# Designing a minibinder against an allophanate hydrolase C-terminal domain protein

The starting design is a helical minibinder of 67 residues. Its target is an allophanate hydrolase C-terminal domain-containing protein from Frankiaceae, possibly a single domain of it. All structures and binding effects described here are computed, and none has been measured.

Target sequence: MTDPPRPARPSPAASPEPAVPLLVVGAHMAGFPAHGRISRHGAVPLGRVRTAPGYRLHDLGGDPARPGLVRDPAVTTSATGELWRLPRPAIAELLLETVPPLGFGWVDLADGRRVLGYLCEAAATAGRPLVPDGDWRRRLP

Starting design: PSEEDEELLRDLLRVIIRRYFGPSSEDERRRRRRRRSSDDEERRRRLFRRNLRQFLRLYEELMESQR

Structure prediction before any mutation:
Amino acid sequence: MTDPPRPARPSPAASPEPAVPLLVVGAHMAGFPAHGRISRHGAVPLGRVRTAPGYRLHDLGGDPARPGLVRDPAVTTSATGELWRLPRPAIAELLLETVPPLGFGWVDLADGRRVLGYLCEAAATAGRPLVPDGDWRRRLP
Amino acid sequence: PSEEDEELLRDLLRVIIRRYFGPSSEDERRRRRRRRSSDDEERRRRLFRRNLRQFLRLYEELMESQR
Repeated sequence: MTDPPRPARPSPAASPEPAVPLLVVGAHMAGFPAHGRISRHGAVPLGRVRTAPGYRLHDLGGDPARPGLVRDPAVTTSATGELWRLPRPAIAELLLETVPPLGFGWVDLADGRRVLGYLCEAAATAGRPLVPDGDWRRRLP
Repeated sequence: PSEEDEELLRDLLRVIIRRYFGPSSEDERRRRRRRRSSDDEERRRRLFRRNLRQFLRLYEELMESQR
């Protein structure tokens, strides 16, 4: 009896759409340089999450620096990120604007869910340091 | 579970079609050509093709994992 209606305001011409969770692990997180790319679509925070084991997070460098997340069944590490809810058209826009070596992929979370998230081409991580604890917020400038 | 993901992929495909092949996207492409160099246009075309292939991989992975 306490199921509040979803706001329809971020898409004023369209009816409400089902929520789509998106895992972000770096520049799109709250307080980071690319967060505006998701907040402009009315992204709603769903909280911090960790991936299942089998993921490594690397510092790819750059200005600003960004991380790359790679699925690697040979490792037992996992990464920390944020889960954000966006409308389906926003997900399409984000996918189409994604720049190599990043791309969208299905990511397994520690709690058993499978969500879309930003992954990185493994080749781009060659020689790049691991991010401490797999958590970009713990990376210092 | 897979019905929501299938609907998502259909909506993504619909958005791609509208944005890159619809009448309003033709007007937007004409505006972009007037304001941008040919190198930027080529780079954007390469990015679009790469991201479309990535979209198709998402679909393939979904169909292979269906239970």

The binder presents its first and third helices to the target. On helix 1, L8, L12, V15 and I16 lie along the target's helical stretch from R88 to L96, while D11 and R19 form salt bridges with target R88 and E93. On helix 3, L47 and R50 meet the target loop at V99 and P100, N51 hydrogen-bonds to the nearby target backbone, and F55 rests on target L95. Farther along, binder L58 sits against the target strand running from F104 to W106.

Each round edits the current lead, meaning the best design so far, which is initially the starting design.

1. The edit E7Q removes the charge from a helix 1 glutamate that only grazes target R88. On a quick pass, E7Q seems neutral for predicted binding, and the lead is unchanged. The glutamine grazes the same arginine, which suggests that the charge contributes little here.

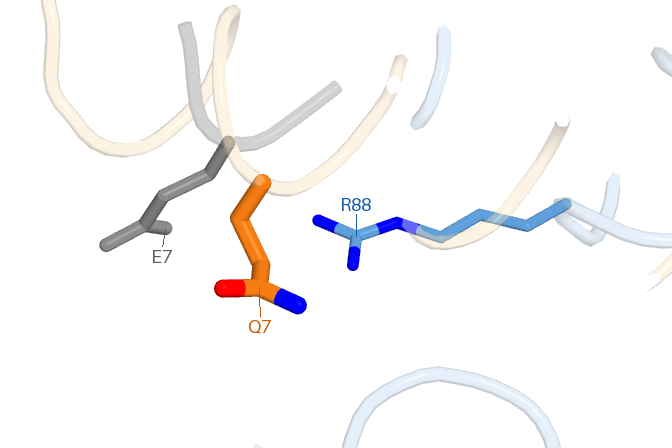
Binder edit E7Q beside target R88, with the old side chain gray, the new one orange and the target blue. Throughout, dashed lines are the polar contacts of just the one model drawn; the description keeps to bonds found in a majority of the models.

2. F55P puts proline in place of the helix 3 phenylalanine that rests on target L95. With F55P on the binder, predicted binding is down against the current lead, and the edit is discarded. The variant cannot be placed reliably on the target. Proline both removes a broad nonpolar surface and interrupts helical hydrogen bonding, and either could account for the loss.

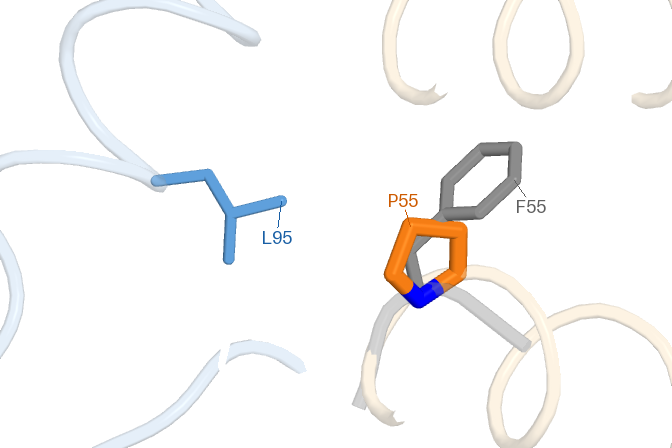
Binder edit F55P beside target L95.

3. L47Y exchanges the helix 3 leucine lying against target V99 for tyrosine. Computed against the current lead, the outcome is negative for binding, so leucine stays. No dependable pose emerges to show the new contacts. A longer, stiffer side chain with a polar tip may fit poorly beside this target loop.

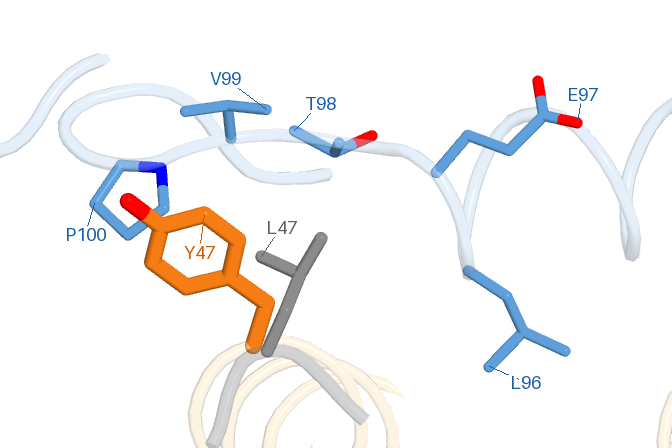
Binder edit L47Y with target residues L96 to P100.

4. I16L, R19E, R50K and F55K come together. In the lead, I16 touches target L96, R19 pairs with target E93, and F55 covers target L95. R50 meets target P100, the L102 backbone and E121. In this binder, the set greatly reduces predicted binding and is dropped. Its placement is uncertain. Lysine against a nonpolar patch and glutamate facing another glutamate are both plausible costs, but their effects cannot be separated.

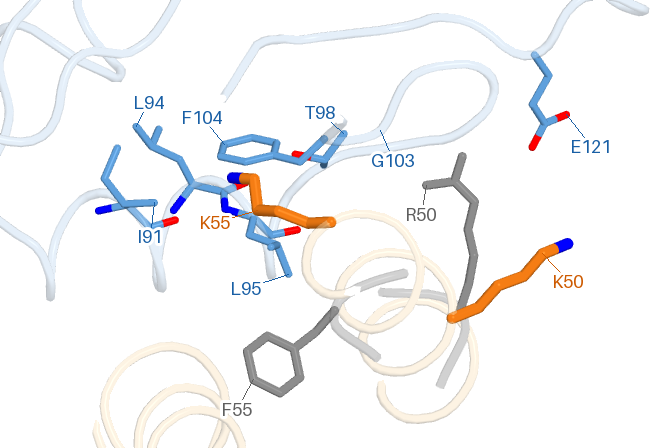
Binder edits R50K and F55K overlaid on the earlier pose, near target L95, F104 and E121.

5. This round combines L12E, I16V, L58F and S65L. L12 lies against target I91 and A92, I16 touches target L96, L58 nestles against target F104, G105, W106 and L116, and S65 brushes target R114. The variant is one to drop, as it is predicted to bind far worse. It finds no convincing pose. Burying a charge at binder position 12 or crowding the site at 58 could be responsible.

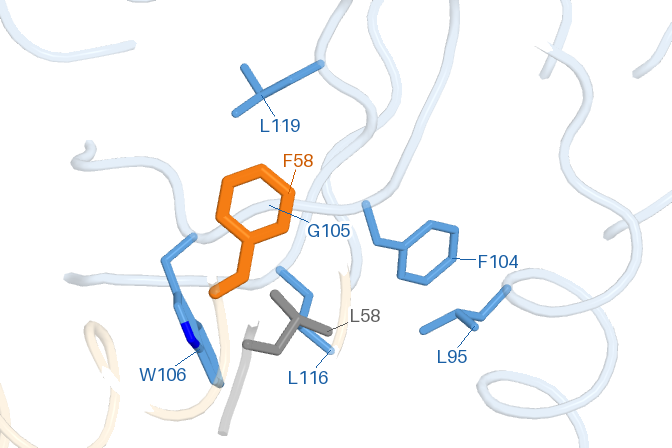
Binder edit L58F overlaid on the earlier pose, among target F104, G105, W106 and L116.

6. L62V shortens a helix 3 leucine that makes only glancing contact with target W106. The variant is predicted to be about as good a binder as the current lead, which stays in place. Valine sits more closely against the tryptophan, but this peripheral contact apparently adds little.

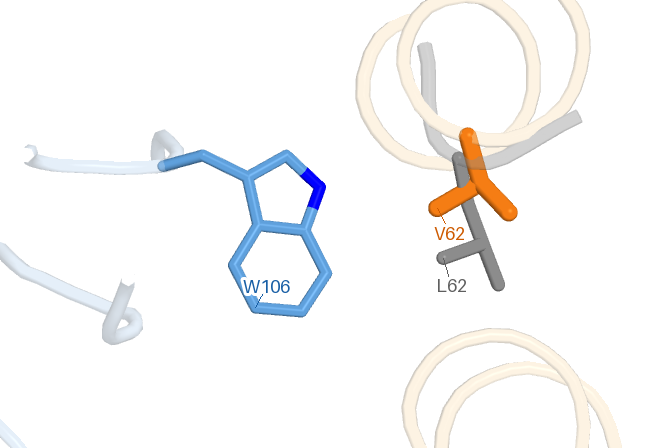
Binder edit L62V beside target W106.

7. Q54I replaces a helix 3 glutamine that lightly touches target L102, G103 and F104. At first look, Q54I seems to help predicted binding, and the variant becomes the current lead. Isoleucine settles against target G103 and F104. Glycine leaves the strand's surface open, and a branched hydrocarbon probably covers it and the adjacent ring better than an amide does. Elsewhere, binder L8, L12 and V15 gain contact with target I91, L95 and L96, respectively. Binder I16 and L47 lose their packing against target L96 and V99, and the R19 salt bridge opens.

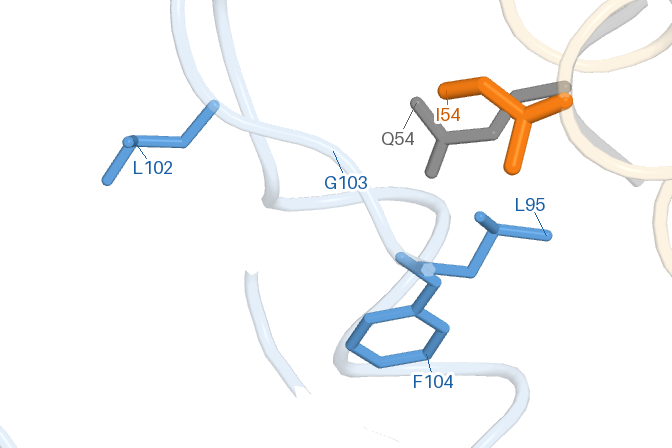
Binder edit Q54I with target L95, L102, G103 and F104.

8. L9K, L12F, L58F and S65L are made on the lead carrying I54. L9 skims target W106, L12 fits against target I91, A92 and L95, L58 occupies its site on the target strands, and S65 now hydrogen-bonds to target R114. With these edits on the binder, predicted binding is sharply down, and the lead stands. The new contacts cannot be assigned reliably. One possibility is that sites suited to leucine lack room for phenylalanine, although neither swap is tested alone.

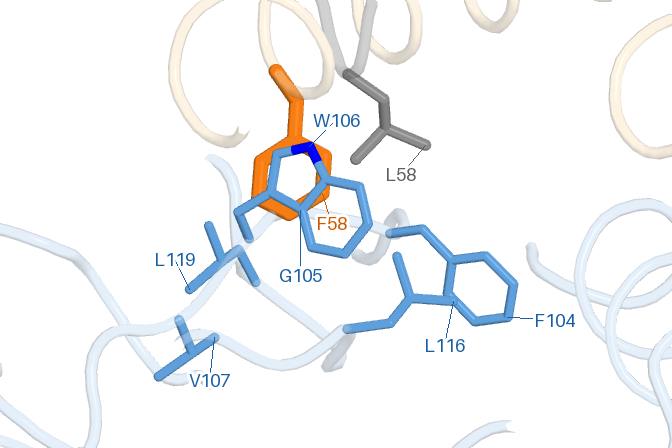
Binder edit L58F overlaid on the earlier pose, with target F104 to V107, L116 and L119.

9. The edits are L8I, R50I, L58A and E61I. L8 contacts target V20, R88 and I91, while R50 engages target P100, L102 and E121. L58 lies on the target strands, and E61 just reaches target W106 and R114. Computed against the current lead, the outcome is strongly negative for binding, and nothing is carried forward. No trustworthy pose results. Alanine would leave much of the leucine's site empty, and isoleucine cannot reproduce arginine's polar contacts, so several losses may add up.

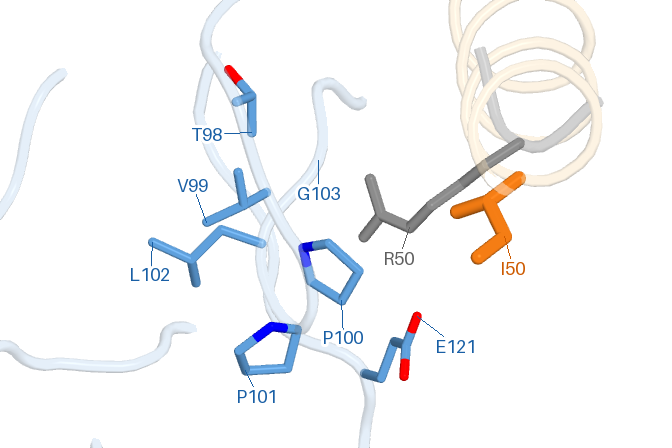
Binder edit R50I overlaid on the earlier pose, with target T98 to G103 and E121.

10. L12V is joined by R50M, N51M and L58M. L12 rests on the target helix, R50 on the loop and L58 on the strands, while N51 in this lead only skims target L95 and L96. In this binder, the combination greatly reduces modelled binding and is set aside. How it would sit is unresolved. Valine's shorter reach and the flexibility of the methionines may loosen the fit, but no single edit can be blamed.

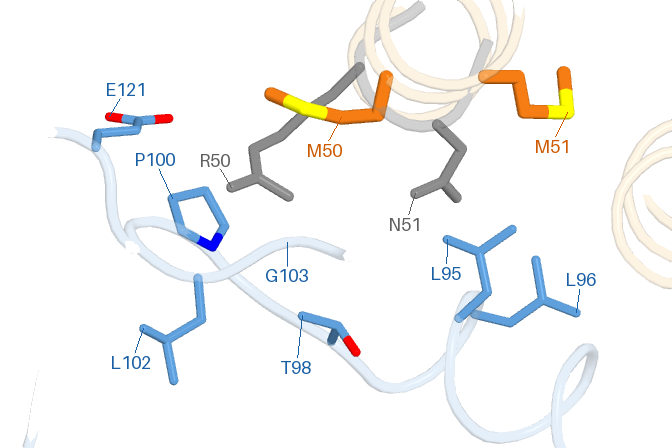
Binder edits R50M and N51M overlaid on the earlier pose, near target L95, L96, P100 and E121.

11. D11E and V15A both alter helix 1. D11 lies against target R88 and forms a salt bridge with it, and V15 contacts target A92 and L96. The variant is a keeper: it is predicted to bind better and becomes the current lead. E11 lies along target R88 and P89 without the salt bridge, and A15 only brushes the valine's former partners. The longer glutamate may cover more surface, or the small alanine may let the helix settle more comfortably. The pair shares the credit.

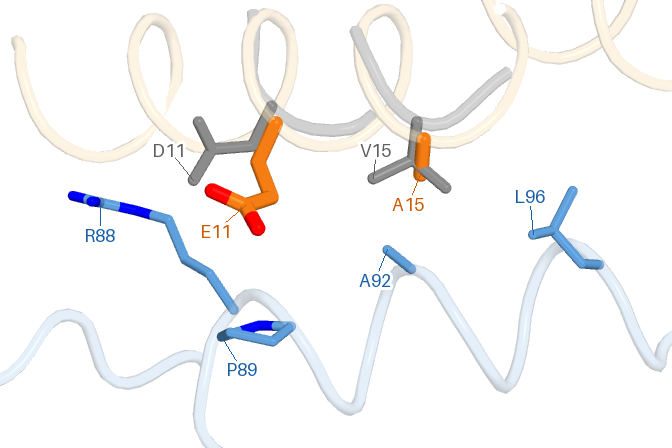
Binder edits D11E and V15A with target R88, P89, A92 and L96.

12. E7A trims a glutamate that, in this lead, rests against target R88. The variant is expected to bind about as well as the current lead and is not adopted. Alanine keeps the contact with the arginine. Together with E7Q, this suggests that binder position 7 needs neither a charge nor a long side chain.

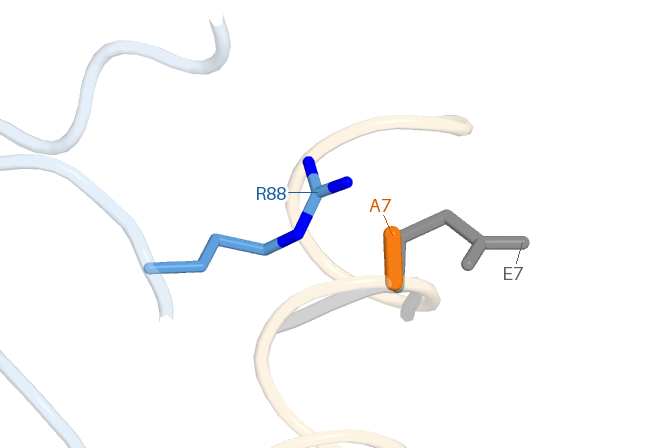
Binder edit E7A beside target R88.

13. E61I and S65W place hydrophobic side chains near the end of helix 3, where E61 now forms a salt bridge with target R71 and S65 grazes target R114. On a quick pass, the pair seems to hurt predicted binding severely, and the lead is retained. The variant has no well-defined placement. Losing the charge pair and bringing nonpolar bulk close to the target's arginines could both contribute.

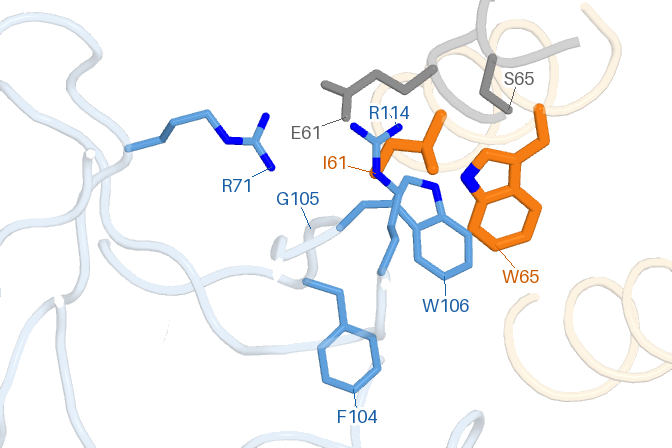
Binder edits E61I and S65W overlaid on the earlier pose, near target R71, W106 and R114.

14. A15M, R50F, L58M and L62M are tried together. A15 lightly touches target A92 and L96, and R50 meets target P100 and hydrogen-bonds to the L102 backbone. L58 holds its strand site, and L62 skims target W106. With this set on the binder, predicted binding is far below that of the current lead, which stays. M15 contacts target A92, and F50 spreads over target V99, P100, L102 and G103 but loses the hydrogen bond. M58 and M62 keep the leucines' contacts, and binder L47 regains target V99. These contacts do not readily explain so large a fall.

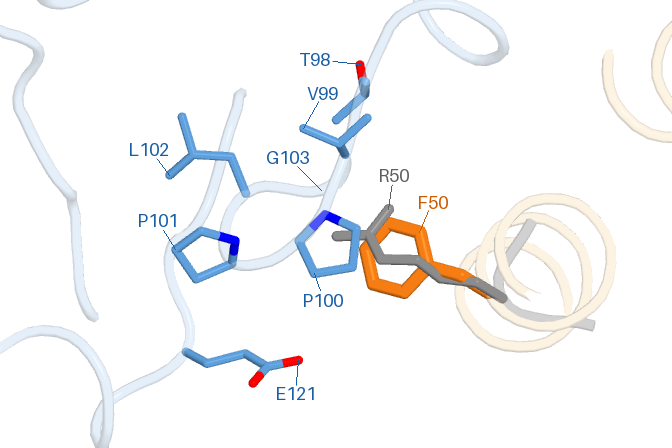
Binder edit R50F with target T98 to G103 and E121.

15. L62A cuts back the leucine at the edge of target W106. Computed against the current lead, the outcome is flat for binding, and leucine remains. Alanine brushes target W106 and R114, and binder E61 gains a backbone hydrogen bond with target R114. As with L62V, side-chain size seems to matter little here.

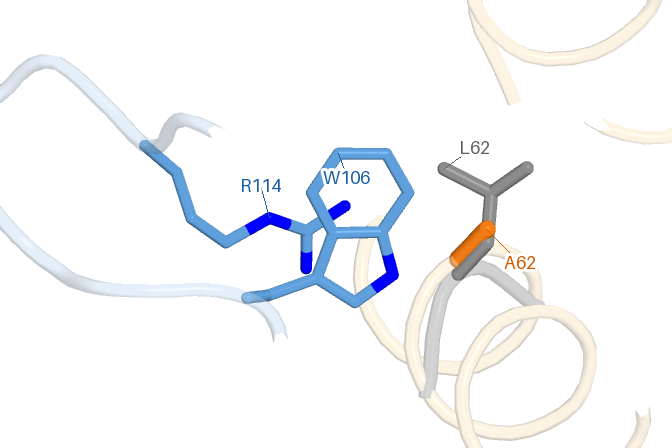
Binder edit L62A with target W106 and R114.

16. D5S and L8H change the start of helix 1. D5 makes slight contact with target W106, whereas L8 is tucked against target V20, R88 and I91. In this binder, the pair reduces predicted binding by a wide margin and is rejected. No reliable arrangement is found. Polar histidine in a largely hydrocarbon site is the likelier cause, though D5S may contribute.

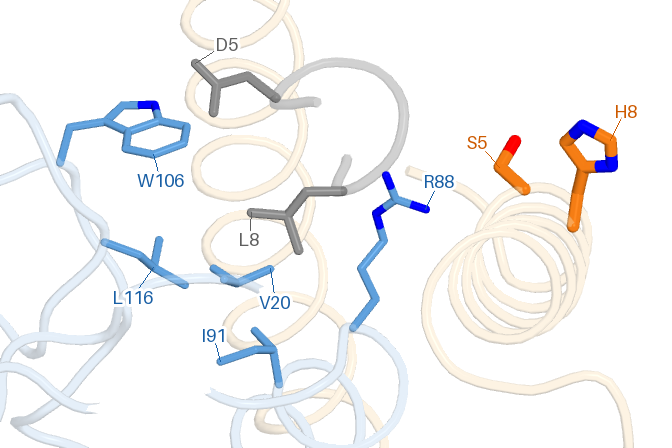
Binder edits D5S and L8H overlaid on the earlier pose, near target V20, R88, I91 and W106.

17. L12K and R50K introduce a lysine on each contacting helix. L12 fits against target I91, A92 and L95, and R50 touches target P100 and bonds to the L102 backbone. This variant is dropped, since it is predicted to bind far worse. Its contacts remain undetermined. As with L12E, a charge facing the nonpolar side of the target helix is a plausible cost, but neither substitution is isolated.

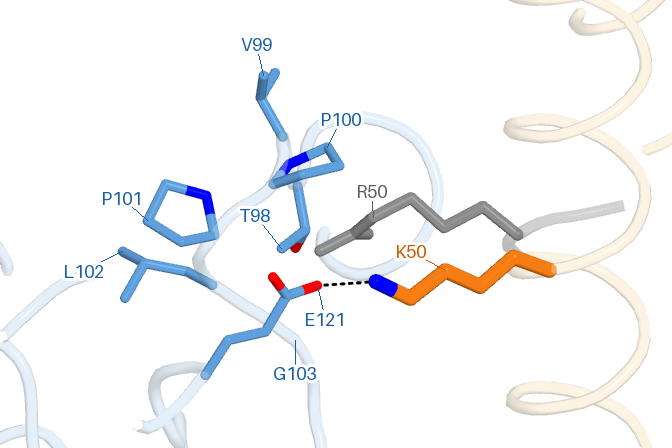
Binder edit R50K with target T98 to G103 and E121.

18. This round brings D5E, R50Y, N51I and E61D. D5 grazes target W106, R50 engages target P100 and L102, N51 skims target L95 and L96, and E61 pairs with target R71. The variant is predicted to be a better binder than the current lead and replaces it. Y50 covers target V99, P100 and L102 and hydrogen-bonds to the backbone of P101 and L102, while I51 presses against target L95 and L96. E5 and D61 make only light contact, and the bridge to target R71 is gone. Binder R53 gains a salt bridge with target E121, and I54 and L62 gain packing against target G103 and W106. Tyrosine may suit the loop by combining a ring with a hydrogen-bonding group, and isoleucine plausibly matches the target's leucines, but the gain belongs to the whole set.

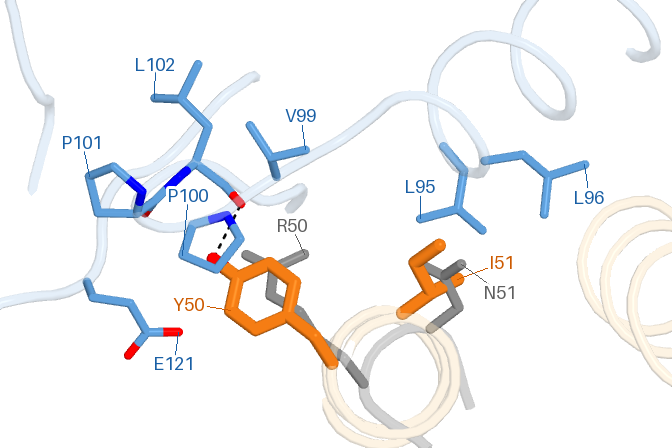
Binder edits R50Y and N51I with target L95, L96, V99 to L102 and E121.

The best design overall is the lead from round 18, carrying D5E, D11E, V15A, R50Y, N51I, Q54I and E61D. It is predicted to bind far better than the starting design, and its interface is modelled with confidence.

Final design: PSEEEEELLRELLRAIIRRYFGPSSEDERRRRRRRRSSDDEERRRRLFRYILRIFLRLYEDLMESQR

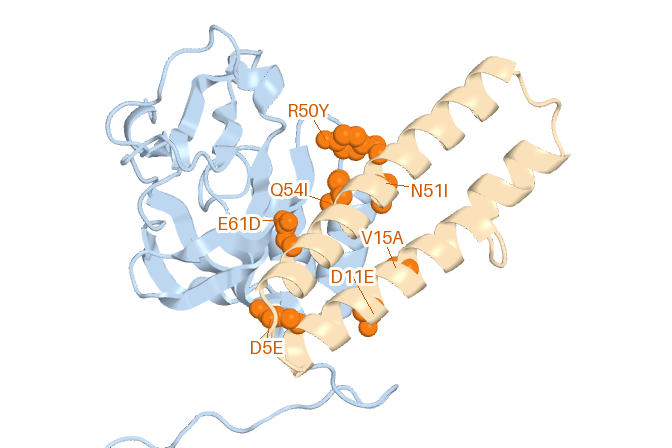
The final complex, with the target pale blue, the binder pale orange and side chains that differ from the start as orange spheres.

## What the target wants from a binder

The predictions favor an aliphatic face shared between helices 1 and 3. Binder L8 fits against target V20, R88 and I91, and L12 against target I91, A92 and L95. Binder I51 and I54 continue that surface across target L95, L96, G103 and F104, and L58 covers the strands around target W106 and L116. Isoleucine at 54 is the only gain traced to a single edit. The case for leucine at 8, 12 and 58 rests on their contacts and on combined edits.

At the target loop around P100, the favored design has tyrosine at binder position 50, offering both packing and backbone hydrogen bonds. Polar residues line the rim, where binder R53 and R57 pair with target E121 and S65 hydrogen-bonds to target R114. Glutamate at 11 together with alanine at 15 is also favored, even though that glutamate ends up near the like charge of target E17. Binder positions 7 and 62 tolerate the substitutions tried.

The predictions argue against proline at binder position 55 and tyrosine at 47. With less certainty, because the edits came in groups, they also disfavor polar or charged side chains at 8, 12 and 55, reshaping the leucines at 12 and 58, and hydrophobic bulk at 61 and 65. Extra contact alone does not ensure better predicted binding, and the favored side chains appear to match both the shape and the polarity of the patch they face.